The binder covers a patch of a gammaproteobacterial phosphatase where two loops meet the neighboring helices. One loop is built from small residues, the other holds an arginine and a leucine, and the helices around them contribute both charged and nonpolar side chains. The binder is a 72-residue minibinder with three helices. All structures and binding outcomes here are computed, and none comes from a measurement.

Target sequence: MIRKFSIAITLAILCLSATACGNGGAVNSEAALASGTKNIANPTENIFTSGQPSREEFAALAELGVKHVVNLRPQPEQDWDEAAYVSSLGMQYHSIPVADANDITPANAEKLKQTLQSMGSEPALVHCASGNRVGALIALQHGLESGDVDAAIAEGKRWGLTRLEPVVRNALTK

Starting binder sequence: GEVFDYSREELMRLLREMLAEKVVRMTPEEIREFMARAEEALRELKRRRRRKSGLSREDVLEAFSRVLRQFL

Modelled complex:
């Protein structure tokens, strides 16, 4: 029956893999990045950023252990009740509406910062339509704190900033 | 290619004006993707609308704004 020394070693390795999966609130970054969610990135240990996830992509992220969704799209921009759906998957939903460049403001950057801080180390997804508005608020936050516009823009790009870079530069040099 | 009452060149001029006003930067590839989606949106808008006149400048800019949000 045992043979079984080799089987026991294999099972122990599988148990160690399962134990590694029990790494608390961490999400398997590789699996989340492979979810197919538009422009998904993992700029910090616990935070993912993206464009608009589908229903199926939200479900996959919830199954991977994502606990929070922060949506920067105003509700009129969407044709479905994302808040209700995200909540039905057991995730907490947060709304910080950013409709356009006029909403790339110090107040909204501070609100995003405080929202992410309230989550501690719990895994979160922050999204808009393409990820650009997320990156823009992060860049603005870092630039207001450091005064280093180029470093702030570089950090915003790690979070998804592309097309809104000039908006952030204007906000930081006014 | 012309879309309804506007040539492609006229639509490109309107896009450049809107991007400058909104301070949004796009690569040439993003502009091509934008224009493809915008032309489709304008065809749909004209189909849904009773034809008393062509699309106004405001109709075009509203459709452009809706498409632009997909890029943000």
């Amino acid at each position: 029956m045992i043979r079984k020394f080799s089987i026991a070693i294999t099972l122990a390795i599988l148990c160690l893999s399962a134990t590694a999966c029990g790494n608390g609130g961490a999400v398997n970054s590789e699996a989340a990045l492979a979810s197919g969610t538009k422009n998904i990135a993992n700029p910090t240990e616990n935070i993912f950023t993206s464009g608009q996830p589908s229903r199926e992509e939200f479900a996959a992220l919830a199954e991977l252990g994502v606990k929070h969704v922060v949506n920067l799209r105003p509700q009129p921009e969407q044709d479905w009740d994302e808040a209700a759906y995200v909540s039905s998957l057991g995730m907490q939903y947060h709304s910080i509406p950013v409709a356009d460049a006029n909403d790339i403001t110090p107040a909204n950057a501070e609100k995003l910062k405080q929202t992410l801080q309230s989550m501690g180390s719990e895994p979160a997804l922050v999204h808009c339509a393409s990820g650009n508005r997320v990156g823009a608020l992060i860049a603005l936050q870092h630039g207001l704190e450091s005064g280093d516009v180029d470093a702030a823009i570089a950090e915003g790009k790690r979070w998804g900033l592309t097309r809104l870079e000039p908006v952030v530069r204007n906000a930081l040099t006014k | 290619g012309e879309v309804f009452d506007y040539s492609r060149e006229e639509l490109m001029r309107l896009l450049r004006e809107m991007l400058a006003e909104k301070v949004v930067r796009m690569t040439p590839e993003e502009i091509r993707e934008f224009m493809a989606r915008a032309e489709e949106a304008l065809r749909e808008l004209k189909r849904r609308r009773r034809r008393k006149s062509g699309l106004s400048r405001e109709d075009v800019l509203e459709a452009f704004s809706r498409v632009l949000r997909q890029f943000l």

In the starting model, the loop after the binder's first helix lies along target R163, E165 and P166, and the binder's second helix also reaches R163. The binder's C-terminal end sits against target S130, N132, R133 and L164. Each variant makes one substitution in the parent, meaning the best design so far, and is compared with it.

## Variant 1: R25→E

The R25→E mutant shows diminished target binding in the prediction. Binder R25, in the loop after the first helix, makes a backbone-to-backbone hydrogen bond with target R163, rests against P166 and forms a salt bridge with E165. Glutamate keeps the hydrogen bond and the packing but loses the salt bridge. The likely cost is that an attractive charge pair gives way to two nearby acids. The parent keeps R25.

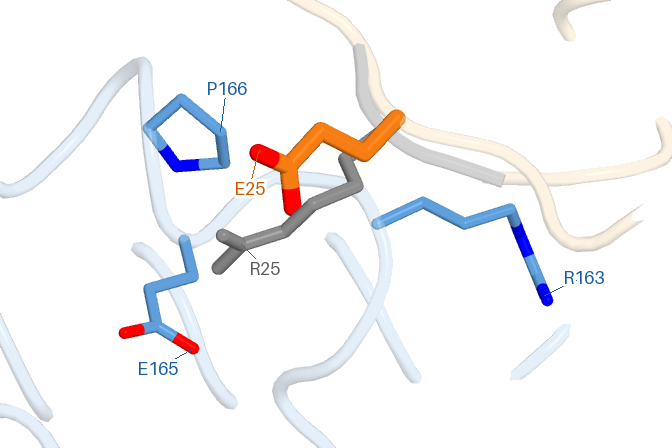
R25→E beside target R163, E165 and P166, with the old side chain in gray, the new one in orange and target residues in blue. Dashes in these pictures mark polar contacts in a single prediction; the text goes by what most predictions agree on, which may be fewer bonds.

## Variant 2: R69→I

Relative to the parent, R69→I greatly weakens the predicted association with the target. Binder R69, near the end of the third helix, lies against target E77 and hydrogen-bonds through its backbone to R133. With isoleucine the model finds no reliable placement for the binder, so there are no new contacts to compare. A bulky, wholly nonpolar side chain may suit these charged surroundings poorly. The substitution is dropped.

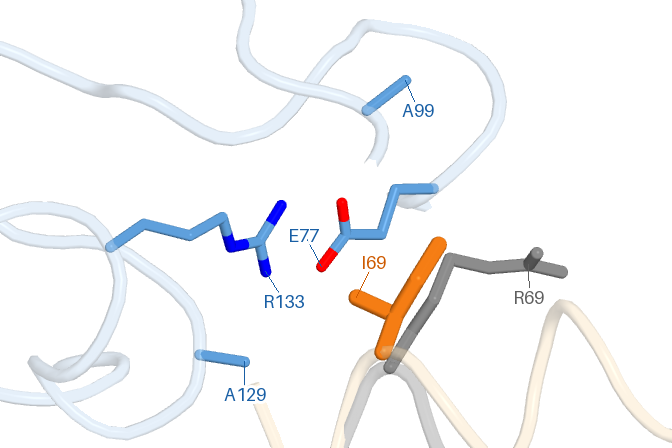
R69→I with target E77, A99, A129 and R133.

## Variant 3: E30→D

E30→D is flagged as a possible gain in computed affinity. Binder E30, in the second helix, packs against target R163 and forms a salt bridge with it. Aspartate does both with a side chain one methylene shorter, while binder M26 loses its contact with R163. The shorter acid may hold the arginine in a more favorable position or give up less flexibility on pairing, though the contacts alone do not explain the gain. This variant becomes the parent.

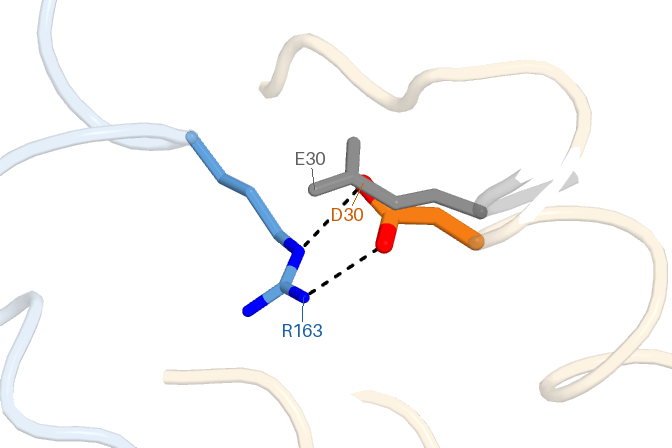
E30→D with target R163.

## Variant 4: L72→Y

In summary, L72→Y is a large predicted setback. L72 is the binder's last residue. Its backbone hydrogen-bonds to target S130, N132 and R133, and it packs against R133 and L164. The tyrosine variant cannot be placed on the target with confidence. A plausible reading is that the long, rigid phenol does not fit where leucine does and pushes the backbone away from its partners. L72 stays.

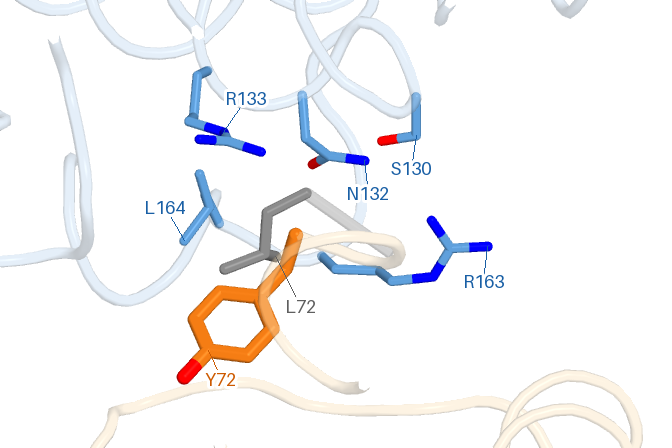
L72→Y, with the variant laid onto the parent's pose, among target S130, N132, R133, R163 and L164.

## Variant 5: L72→I

Versus the parent, L72→I is predicted to bind worse. Isoleucine retains leucine's backbone hydrogen bonds to target S130, N132 and R133, along with the packing against R133 and L164, so no missing contact accounts for the loss. The two side chains are equal in size, but isoleucine branches next to the backbone. That suggests the site is sensitive to shape as well as hydrophobicity. The parent is unchanged.

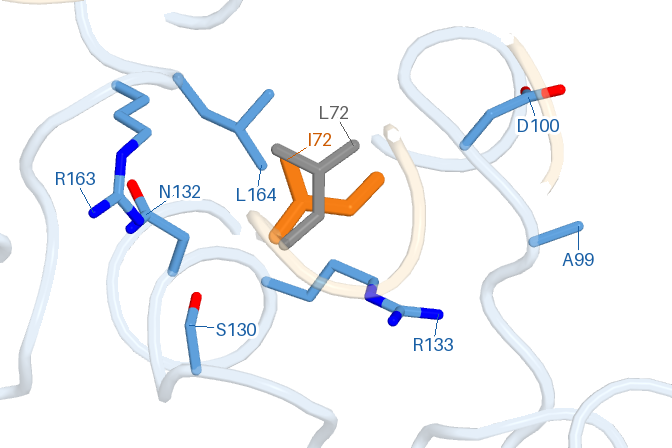
L72→I with target A99, D100, S130, N132, R133, R163 and L164.

## Variant 6: K22→V

Modelled target binding is sharply diminished in the K22→V mutant. Binder K22, at the end of the first helix, only grazes target A101 and V167, yet replacing it leaves no dependable model of the complex. Such light contacts do not explain so large an effect. Valine is a poorer helix former than lysine and might disturb the start of the loop that runs along the target. K22 is retained.

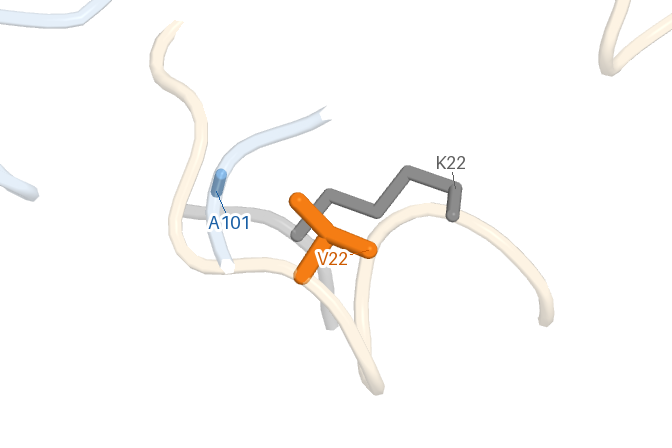
K22→V with target A101.

## Variant 7: L72→F

L72→F weakens the computed association by a wide margin relative to the parent. Where the binder's terminal leucine nestles against target R133 and L164, phenylalanine yields no trustworthy bound arrangement. Since it lacks tyrosine's hydroxyl and fares similarly, the aromatic ring itself is the probable obstacle. Leucine remains in place.

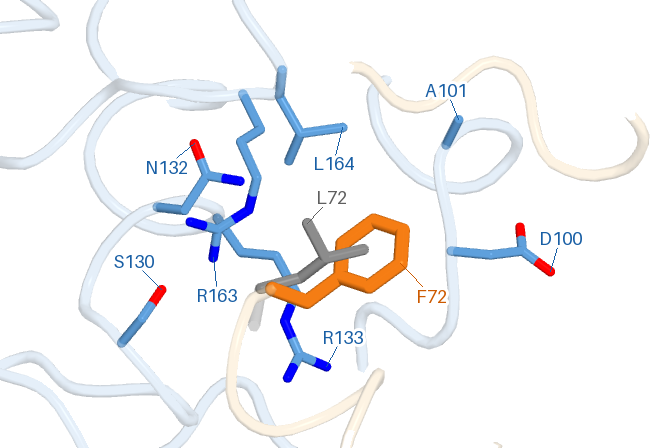
L72→F with target D100, A101, S130, N132, R133, R163 and L164.

## Variant 8: V23→I

The flag on V23→I is that it may do nothing for predicted affinity. Binder V23, in the loop after the first helix, sits against target P166, and isoleucine does the same. Both branch at the beta carbon, and the extra carbon finds no further steady partner, which is consistent with the tie. The parent keeps V23.

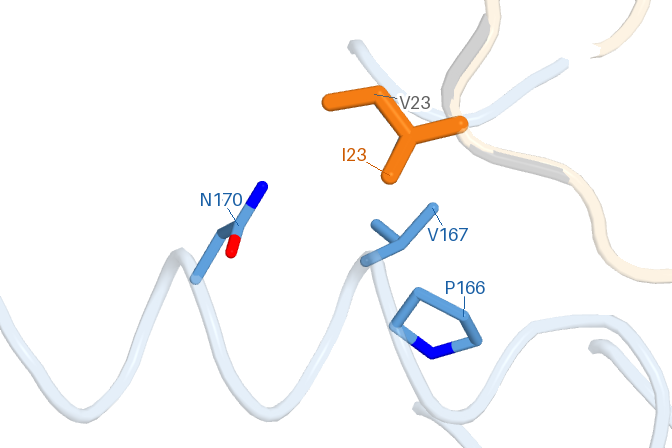
V23→I with target P166, V167 and N170.

## Variant 9: L72→A

L72→A amounts to a major setback in the prediction. Alanine could in principle make the same backbone hydrogen bonds as leucine, but the binder no longer settles into a convincing position. A methyl group probably cannot replace leucine's packing against target R133 and L164. Taken with the aromatic and isoleucine variants, this suggests that the position needs both the right volume and the right branching. Alanine is not adopted.

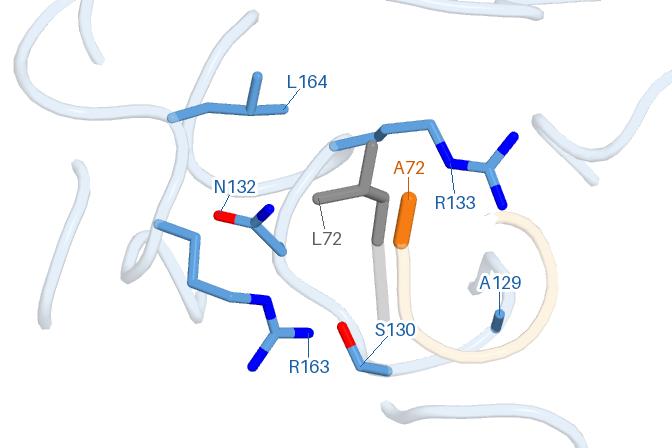
L72→A with target A129, S130, N132, R133, R163 and L164.

## Variant 10: R69→T

R69→T is expected to bind about as well as the parent. Threonine preserves the contact with target E77 and the backbone hydrogen bond to R133, so arginine's length and charge appear dispensable here. Threonine is also beta-branched, which means branching alone cannot explain the isoleucine result. Its smaller size or its hydroxyl may be what makes it acceptable. With no gain, R69 stays.

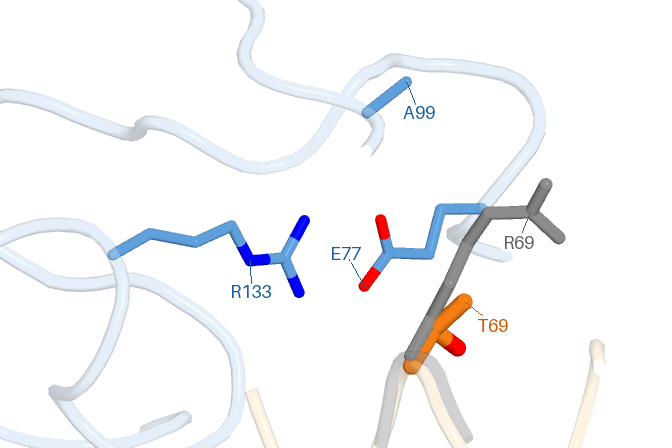
R69→T with target E77, A99 and R133.

## Variant 11: V23→L

The V23→L mutant has enhanced target binding in the model. Binder V23 rests only on target P166, whereas leucine also reaches V167 and N170 along the same target helix. Leucine branches one carbon farther from the backbone than valine or isoleucine, which probably lets it cover more of this largely nonpolar patch. Isoleucine has the same volume and gave a tie, so reach seems to matter more than bulk. This variant, carrying L23 and D30, becomes the parent.

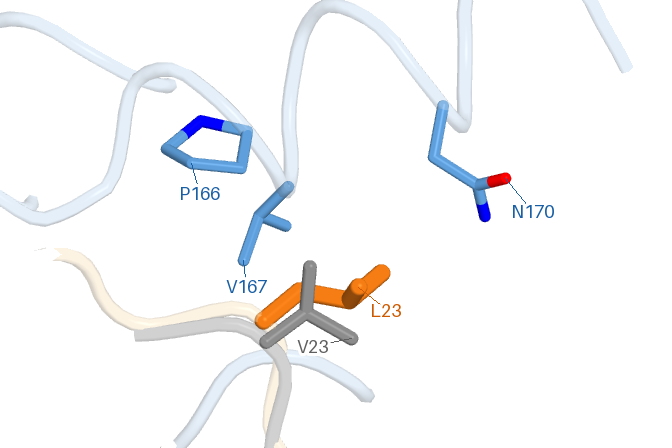
V23→L with target P166, V167 and N170.

## Variant 12: D30→E

Relative to the parent, D30→E weakens the predicted association. Restoring the original glutamate keeps the salt bridge and packing with target R163 and brings binder M26 back into contact with that arginine. The preference for aspartate therefore holds with either valine or leucine at binder position 23. It also shows that an added contact need not mean a better design, and the geometry of the charge pair may count for more. D30 is kept.

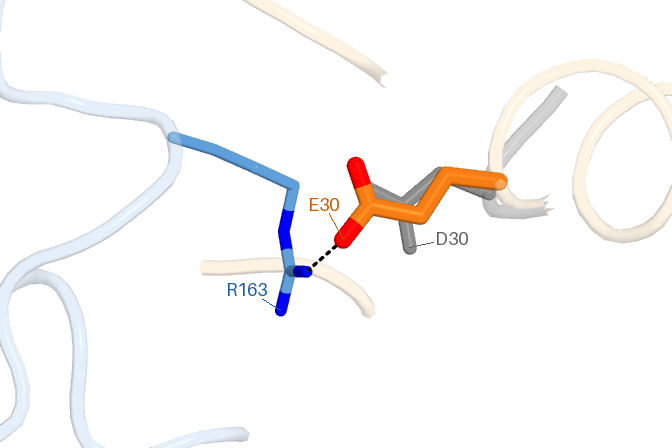
D30→E with target R163.

## Variant 13: R25→P

R25→P is flagged for a possible large loss of predicted affinity. The parent's backbone hydrogen bond to target R163, salt bridge to E165 and packing against P166 give way to a complex that cannot be modelled reliably. Proline has no charge, lacks an amide hydrogen and constrains the loop. Glutamate kept the backbone bond and cost less, so proline probably disrupts the backbone pairing as well as the salt bridge. R25 stays.

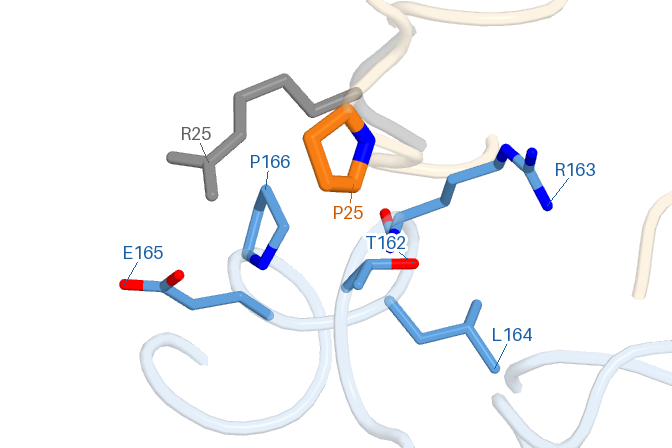
R25→P, with the variant laid onto the parent's pose, beside target T162, R163, L164, E165 and P166.

## Variant 14: V24→I

V24→I comes out as a neutral change in the prediction. Binder V24 lies between L23 and R25, and in this parent it only brushes target R163 and L164. Isoleucine makes the same faint contact, so the extra carbon apparently adds little buried surface. The parent keeps valine.

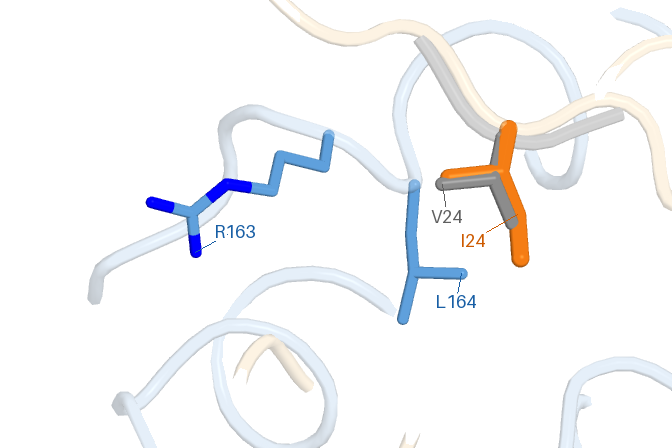
V24→I with target R163 and L164.

## Variant 15: L61→E

Versus the parent, L61→E binds about equally well in the model. Binder position 61 is in the third helix and has no persistent contact with the target as either leucine or glutamate. Its distance from the interface likely explains why even a switch from nonpolar to charged is tolerated. It is not carried forward.

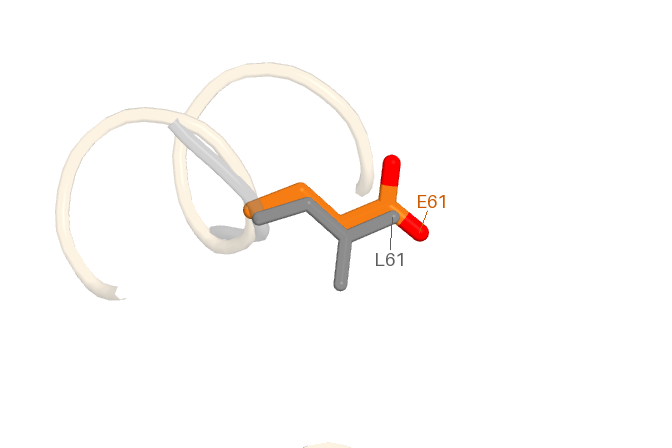
L61→E, with no target residue close enough to be drawn.

## Variant 16: K46→A

Predicted target binding is essentially preserved in the K46→A mutant. Binder K46, in the second helix, does not engage the target, and neither does alanine. Alanine is a good helix former and removes no interface interaction, which fits the result. K46 remains.

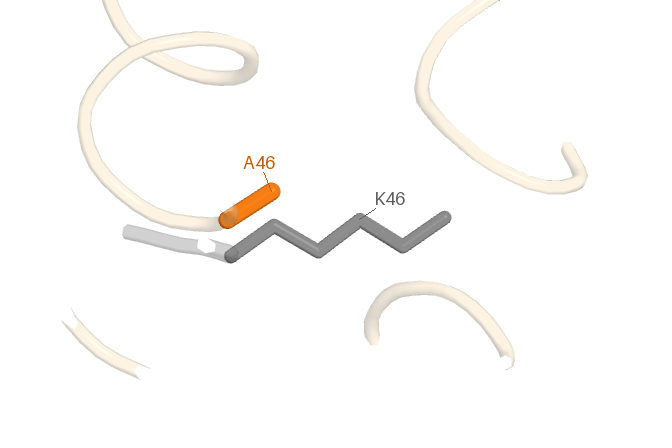
K46→A, with no target residue near enough to show.

## Variant 17: E2→N

E2→N leaves the computed association much as it is in the parent. Binder position 2 lies in the N-terminal loop, where neither side chain makes lasting contact with the target. The negative charge there appears to contribute little to the interface. The parent keeps E2.

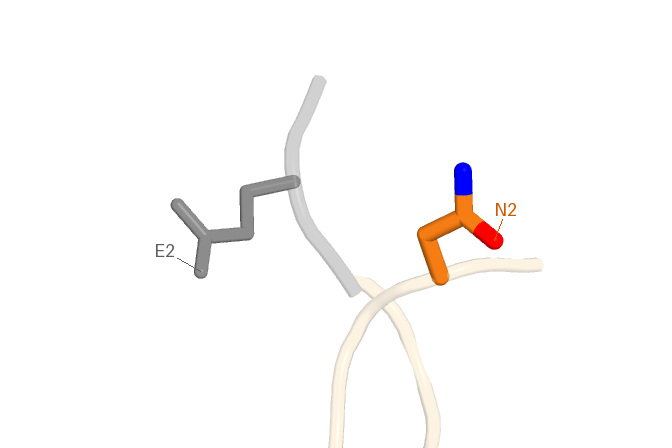
E2→N, with the old binder laid onto the new pose and no target residue close enough to be drawn.

## Variant 18: Q70→M

Q70→M is flagged as possibly making no difference to predicted affinity. Binder Q70, near the end of the third helix, skims target K38, A129 and S130. Methionine keeps these light contacts and also grazes target R73. Elsewhere, binder R37 no longer sits close to the like-charged target K38. Neither difference brings a clear benefit, perhaps because both are peripheral, and Q70 is kept.

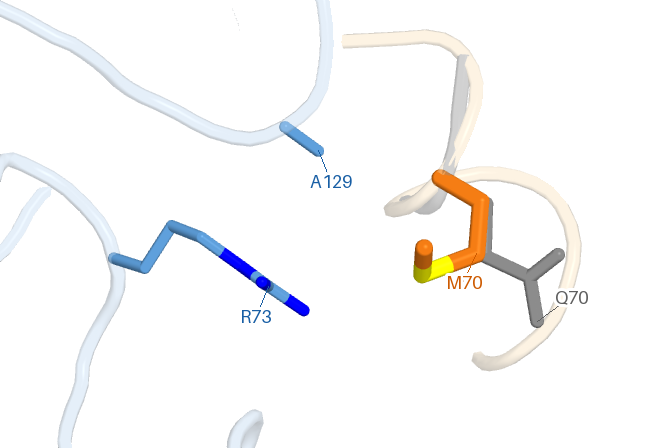
Q70→M with target R73 and A129.

## The resulting design

The best design carries V23→L and E30→D. It is predicted to bind far better than the starting binder, and its interface is modelled with confidence.

Final binder sequence: GEVFDYSREELMRLLREMLAEKLVRMTPEDIREFMARAEEALRELKRRRRRKSGLSREDVLEAFSRVLRQFL

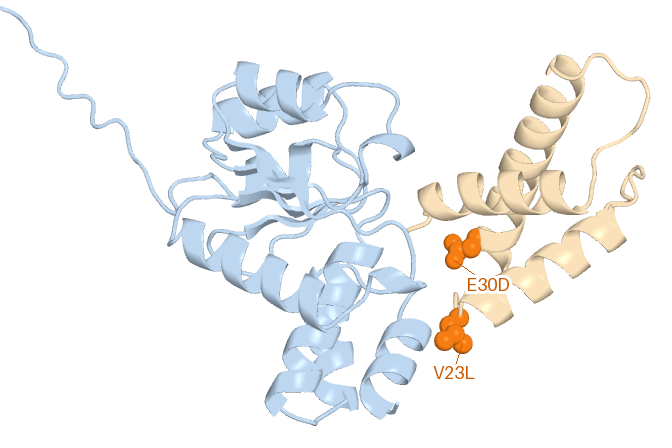
The whole final complex, with the target in pale blue, the binder in pale orange and the side chains that differ from the start as orange spheres.

## What the target wants from a binder

The predictions favor a binder that grips the target in two places. The first is the C-terminal L72, whose backbone bonds to target S130, N132 and R133 while its side chain packs against R133 and L164. Leucine is preferred over every alternative tried: isoleucine is worse, and alanine and the aromatics are much worse. Binder F71 adds backbone bonds to target S130 and R163 and lies against R163, though it is not varied here. Binder position 69, beside target E77, accepts arginine or threonine but not isoleucine.

The second is the target stretch from R163 to N170. Here the predictions favor leucine at binder position 23 to cover P166, V167 and N170, arginine at 25 to pair with E165 while its backbone bonds to R163, and aspartate over glutamate at 30 to pair with R163. They argue against glutamate or proline at 25, and against valine in place of K22 despite that residue's light contact. The substitutions tried at binder positions 2, 24, 46, 61 and 70, all marginal to the interface or away from it, make little difference to predicted binding.